Engineer: How does an antibody grip a mostly helical surface where exposed hydrophobic side chains sit beside acidic and basic ones? The target is a bacteriophage protein: MLNLKAVTAGLATVAALISAPSAHADRVDDYVAAYGQDAICPVLDEYPTNAGILGIVNHLVDSEGFTSYSAGLVIAHSVILFCPKHVSVLRKFADTYNGTRSV

The starting Fv, with heavy chain (HC) and light chain (LC), is: VH: EVKLVESGGGLVAPGGSLKLSCAASGFDFDIYLMSWVRQTPEKRLEWVAYIFPDGGTIYYPDTVKGRFTISRDNAKNTLYLQMSSLKSEDTAIYYCIRGVRSDTYWGQGTTLTVSS VL: DVLMTQTPLSLPVSLGDQASISCRSSQTLLYGNGNTFLEWYLQKPGQSPKLLIYRVSNLQSGVPDRFSGSGSGTDFTLKISRVEAEDLGVYYCFQFSRKPWTFGGGTKLEIK

Analyst: It has to cover the hydrophobic part while giving buried polar groups partners. The HC loops lie mainly over target Ile80, Leu81 and Pro84, while the LC loops meet target Asp29, Ala33 to Asp38, and Phe82. Numbering runs sequentially along each chain. Every structure and outcome here is computed, with nothing made or measured.

Engineer: Would HC Arg101Ala be preferred over the starting design?

Analyst: Yes, it is predicted to bind far better. The CDR-H3 arginine lies against target Gln37 and hydrogen-bonds to the Phe82 backbone, whereas alanine makes no lasting contact. The pose shifts, and new hydrogen bonds join LC Asn35 to the target Ala33 backbone and LC Arg55 to target Gln37. Removing the bulk plausibly lets the LC settle. This becomes the incumbent, the design to beat.

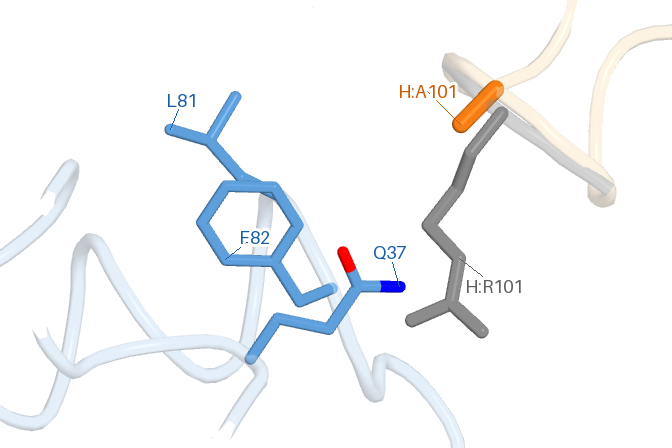
HC Arg101Ala beside target Gln37, Leu81 and Phe82, with the old side chain gray, the new one orange and target residues blue. The close-ups each come from a single predicted structure, whose polar contacts are dashed; only those that persist from model to model count as bonds in the text.

Engineer: True or false: relative to the incumbent, HC Tyr32Val would favor binding.

Analyst: False; it is predicted to disfavor binding. The CDR-H1 tyrosine rests on target Pro84, which valine hardly reaches. Aromatic faces stack well on proline rings, so that lost surface probably matters. Tyrosine stays.

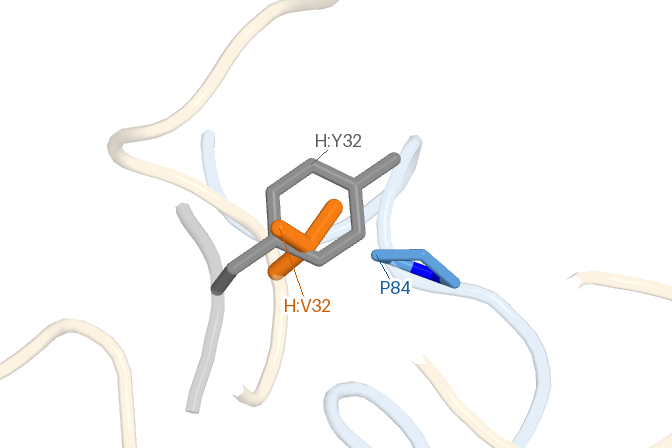
HC Tyr32Val beside target Pro84.

Engineer: Does LC Arg98Trp make a stronger or weaker binder?

Analyst: Much weaker, by prediction, so it is dropped. This CDR-L3 arginine has no persistent target contact, yet with tryptophan the complex cannot be placed reliably. The contacts do not explain it.

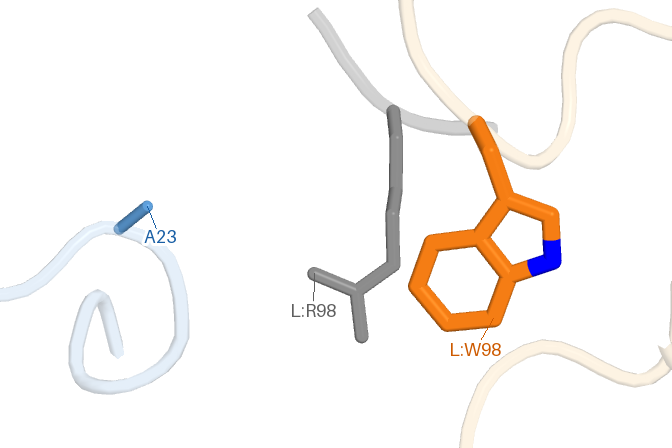
LC Arg98Trp with target Ala23.

Engineer: Is LC Tyr31Val worth synthesizing for tighter binding?

Analyst: Likely so; predicted binding improves. In the incumbent, this CDR-L1 tyrosine only grazes target Ala33, while valine nestles against it. A compact hydrophobic group may fit better against a helix face with such small side chains. Valine joins the incumbent.

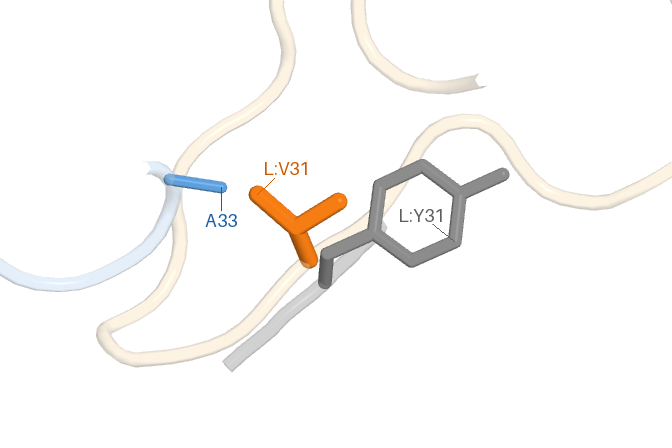
LC Tyr31Val beside target Ala33.

Engineer: I'm curious whether LC Phe37Gln holds the target more firmly.

Analyst: No, about as firmly in the prediction. Glutamine keeps this CDR-L1 position's packing against target Ala33 and Phe82 and hydrogen-bonds to the Ala33 backbone, while LC Asn35 loses its bond there. LC Arg98 gains a salt bridge to target Asp30, and LC Val31 and Asn35 reach target Ala34, but LC Arg55 loses packing against target Gln37. The exchanges seem to cancel, and the incumbent stands.

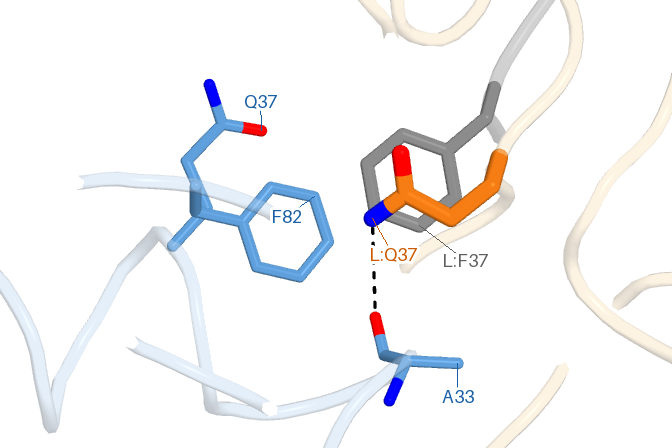
LC Phe37Gln among target Ala33, Gln37 and Phe82.

Engineer: Would HC Tyr32Gly with HC Pro53Val be preferred?

Analyst: No, the incumbent is predicted to bind far better. Its tyrosine covers target Pro84 and its CDR-H2 proline meets target Ile80; the variant has no dependable pose. Losing a ring and loosening the loops could both hurt, but this trial cannot separate the mutations.

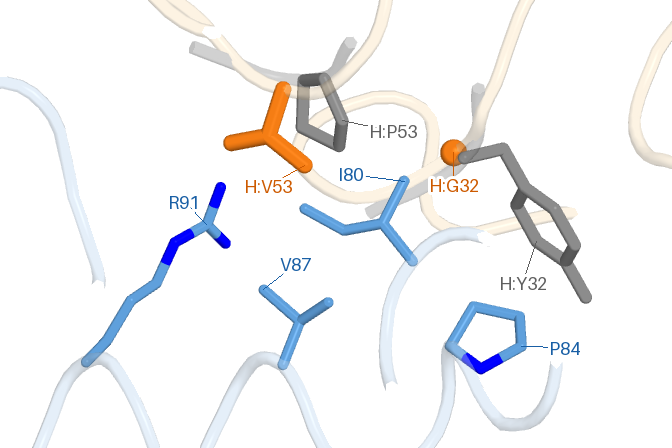
HC Tyr32Gly and Pro53Val, laid onto the earlier design's pose, near target Ile80, Pro84, Val87 and Arg91.

Engineer: True or false: LC Gly32Leu would favor binding.

Analyst: False; predicted binding falls sharply, so glycine stays. Glycine skims target Ala33 and Ala34, and leucine merely skims Asp30 and Ala34. Those contacts explain little, though CDR-L1 may need a backbone shape that glycine adopts more easily.

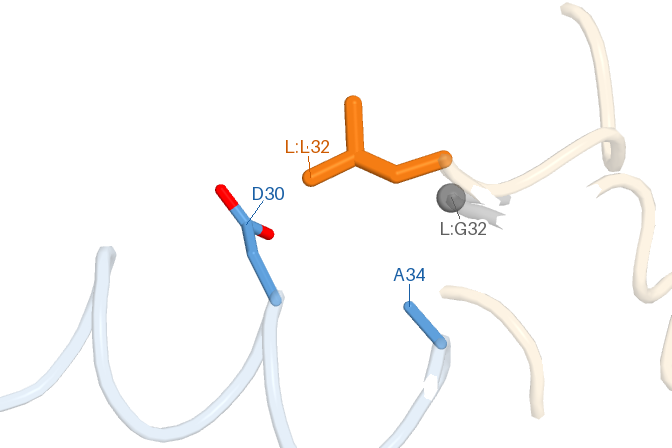
LC Gly32Leu beside target Asp30 and Ala34.

Engineer: Stronger or weaker with LC Arg55Leu?

Analyst: Far weaker in the model. The CDR-L2 arginine lies along target Gln37, hydrogen-bonds to it and forms a salt bridge with Asp38. Leucine offers neither charge nor a side-chain donor, and scarcely meets Gln37. A new hydrogen bond from LC Asn33 to target Asp38 apparently cannot compensate. Arginine is kept.

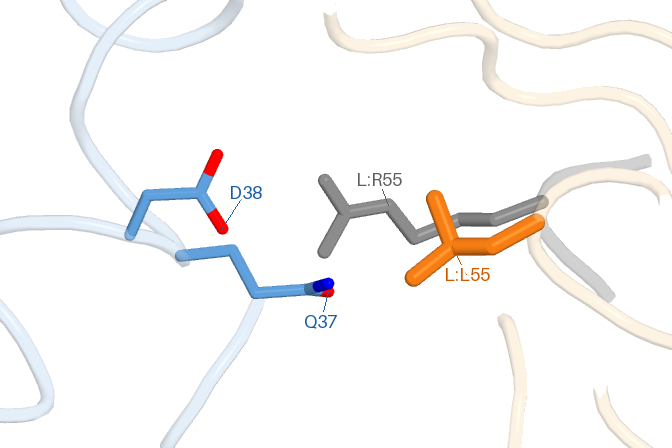
LC Arg55Leu beside target Gln37 and Asp38.

Engineer: Is LC Phe37Ile worth synthesizing?

Analyst: Probably not; predicted binding looks unchanged. Isoleucine sits against target Ala33 and Phe82 as phenylalanine does. LC Val31 gains contact with target Ala34, while LC Asn35 loses its hydrogen bond to the target Ala33 backbone. Together with the glutamine result, this suggests an aromatic ring is optional here. The incumbent remains.

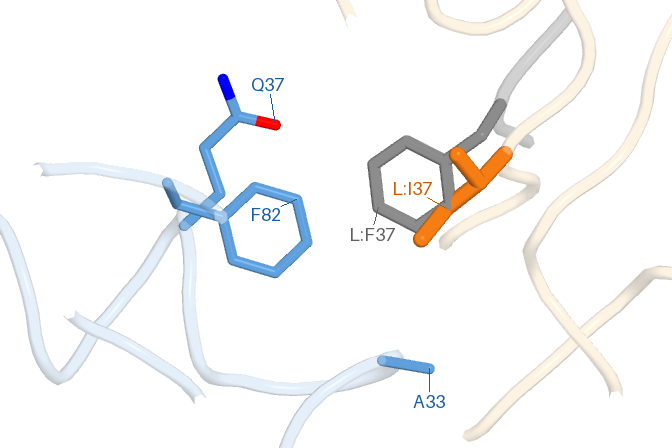
LC Phe37Ile among target Ala33, Gln37 and Phe82.

Engineer: I wonder whether HC Leu33Ile gives a firmer hold.

Analyst: No, the predicted hold is far looser, and leucine stays. This CDR-H1 leucine presses against target Ile80, and isoleucine yields no trustworthy pose. They are isomers, so shape is the likely issue: branching next to the backbone may not fit.

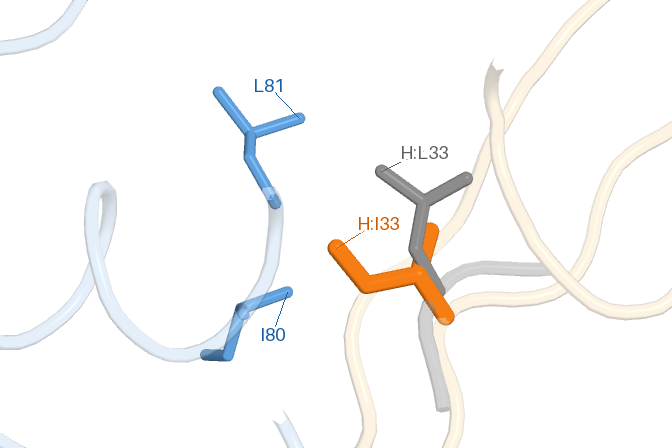
HC Leu33Ile, laid onto the earlier design's pose, beside target Ile80 and Leu81.

Engineer: Would HC Leu33Phe with HC Pro53Thr be preferred?

Analyst: No, the prediction strongly favors the incumbent. Both original residues contact target Ile80, and the variant's placement is uncertain. A larger ring and a polar replacement for proline might each spoil that hydrophobic fit, but neither can be blamed alone.

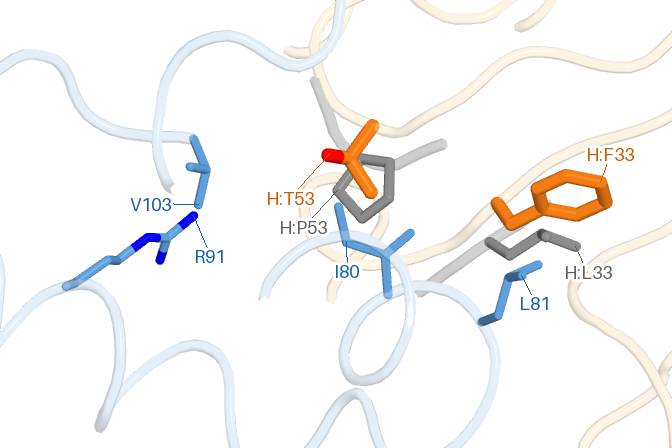
HC Leu33Phe and Pro53Thr with target Ile80, Leu81, Arg91 and Val103.

Engineer: True or false: LC Asn33Gln would favor binding.

Analyst: False; it is expected to disfavor binding heavily. The CDR-L1 asparagine hydrogen-bonds to the target Ala34 backbone and fits against Ala34 and Tyr35, whereas glutamine just brushes Tyr35. LC Phe37 gains contact with target Gln37, but LC Asn35 and Arg55 lose their hydrogen bonds to target Ala33 and Gln37, respectively. The extra methylene probably misplaces the amide and unsettles its neighbors. Asparagine stays.

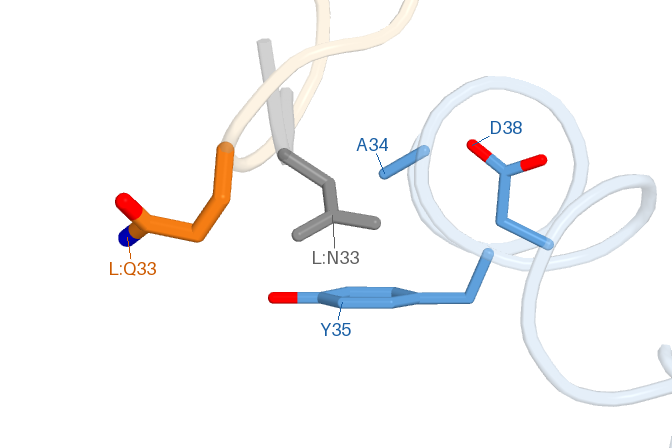
LC Asn33Gln near target Ala34, Tyr35 and Asp38.

Engineer: Stronger or weaker with LC Phe37Gln and LC Ser97Thr together?

Analyst: Stronger, by prediction, and both enter the incumbent. Glutamine again keeps the packing and hydrogen-bonds to the target Ala33 backbone. In CDR-L3, serine has no regular contact, while threonine lightly touches target Asp29, Asp30 and Ala33. LC Val31 moves from target Ala33 to Asp30 and Ala34, and LC Asn33 trades its target Ala34 contacts for a backbone hydrogen bond with Tyr35. Glutamine alone is neutral, so threonine seems to contribute, though it may depend on the glutamine.

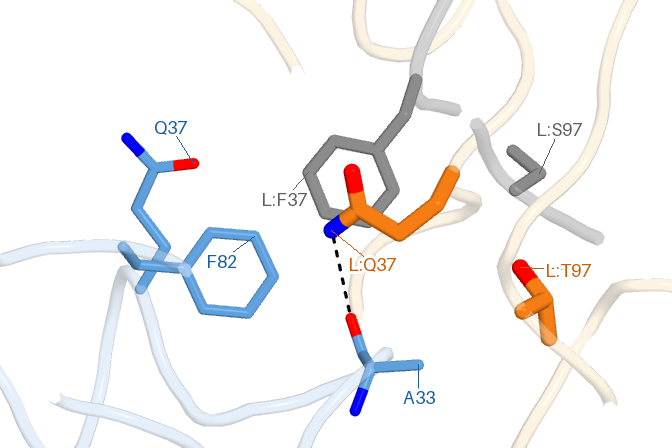
LC Phe37Gln and Ser97Thr with target Ala33, Gln37 and Phe82.

Engineer: Is HC Ile31Thr with LC Val31Met worth synthesizing?

Analyst: No, it is predicted to bind far worse. The CDR-H1 isoleucine spans target Pro84 and Val87, while the smaller, polar threonine keeps only Val87. Methionine retains valine's contacts with target Asp30 and Ala34, and LC Asn35 gains packing against Ala34. Lost hydrophobic cover is a possible cause, but neither mutation is isolated, and neither is kept.

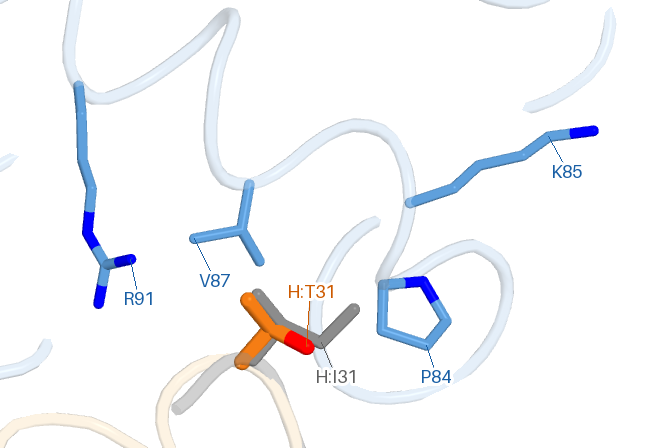
HC Ile31Thr near target Pro84, Lys85, Val87 and Arg91.

Engineer: I'm curious whether HC Asp54Leu tightens the grip.

Analyst: No, the modelled grip is much weaker. The CDR-H2 aspartate only skirts target Ala12, Thr13 and Val14. Leucine instead leans on target Arg91, the pose shifts, and HC Asp30 loses its salt bridge and backbone hydrogen bond with that arginine. Hydrophobic contact seems a poor trade for this charge pairing, so aspartate stays.

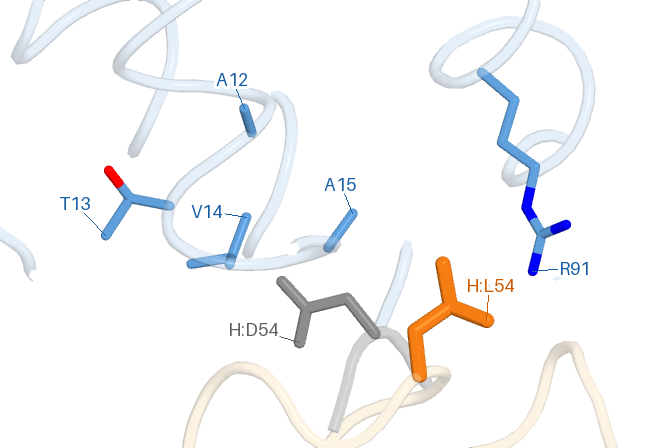
HC Asp54Leu with target Ala12, Thr13, Val14 and Arg91.

Engineer: Would HC Gly56Arg be preferred?

Analyst: No; neither is predicted to bind better. The CDR-H2 glycine glances off target Val14, and arginine finds no stable partner, perhaps facing solvent. HC Asp54 gains contact with target Val103 without evident benefit. The incumbent holds.

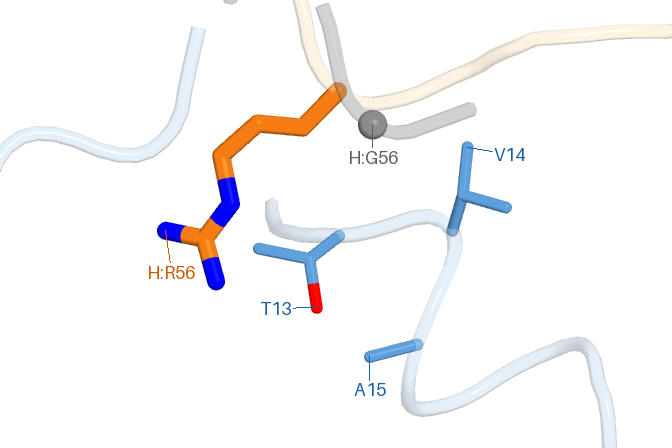
HC Gly56Arg near target Thr13, Val14 and Ala15.

Engineer: Which design comes out best overall?

Analyst: The one carrying HC Arg101Ala with LC Tyr31Val, Phe37Gln and Ser97Thr. It is predicted to bind far better than the start, with a confidently modelled interface: VH: EVKLVESGGGLVAPGGSLKLSCAASGFDFDIYLMSWVRQTPEKRLEWVAYIFPDGGTIYYPDTVKGRFTISRDNAKNTLYLQMSSLKSEDTAIYYCIRGVASDTYWGQGTTLTVSS VL: DVLMTQTPLSLPVSLGDQASISCRSSQTLLVGNGNTQLEWYLQKPGQSPKLLIYRVSNLQSGVPDRFSGSGSGTDFTLKISRVEAEDLGVYYCFQFTRKPWTFGGGTKLEIK

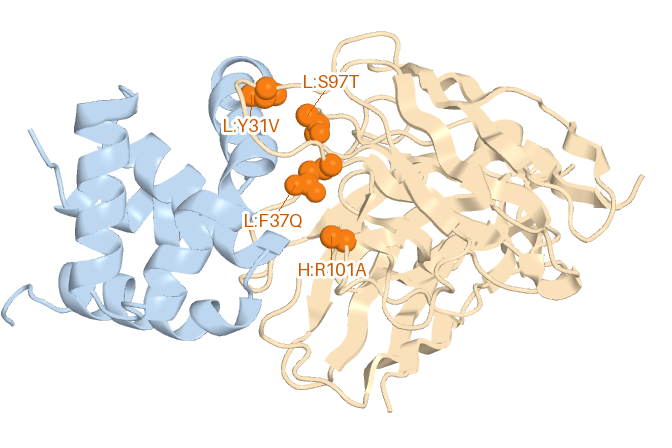
The whole final complex, with the target pale blue, the binder pale orange and side chains that differ from the start as orange spheres.

Engineer: What does this target want from a binder?

Analyst: The predictions favor closely fitted hydrophobic cover with polar partners around it. HC Leu33, Phe52 and Pro53 cover target Ile80, and HC Ile31 and the aromatic Tyr32 cover target Pro84. HC Val100 and LC Trp101 meet target Leu81, and LC Phe96 meets target Phe82, though these go unvaried.

On the polar side, they favor LC Arg55 by target Gln37 and Asp38, the short amide of LC Asn33, and an undisturbed pairing of HC Asp30 with target Arg91. LC Arg98 and Lys99 pair with target Asp30 and Asp29. Small residues suit HC 101 and LC 31 and 32, while LC 37 tolerates several chemistries and does best as glutamine alongside LC Thr97.

They disfavor bulk at HC 101 or LC 32, hydrophobic replacements for LC Arg55, LC Arg98 or HC Asp54, and even conservative swaps at HC Leu33 or LC Asn33.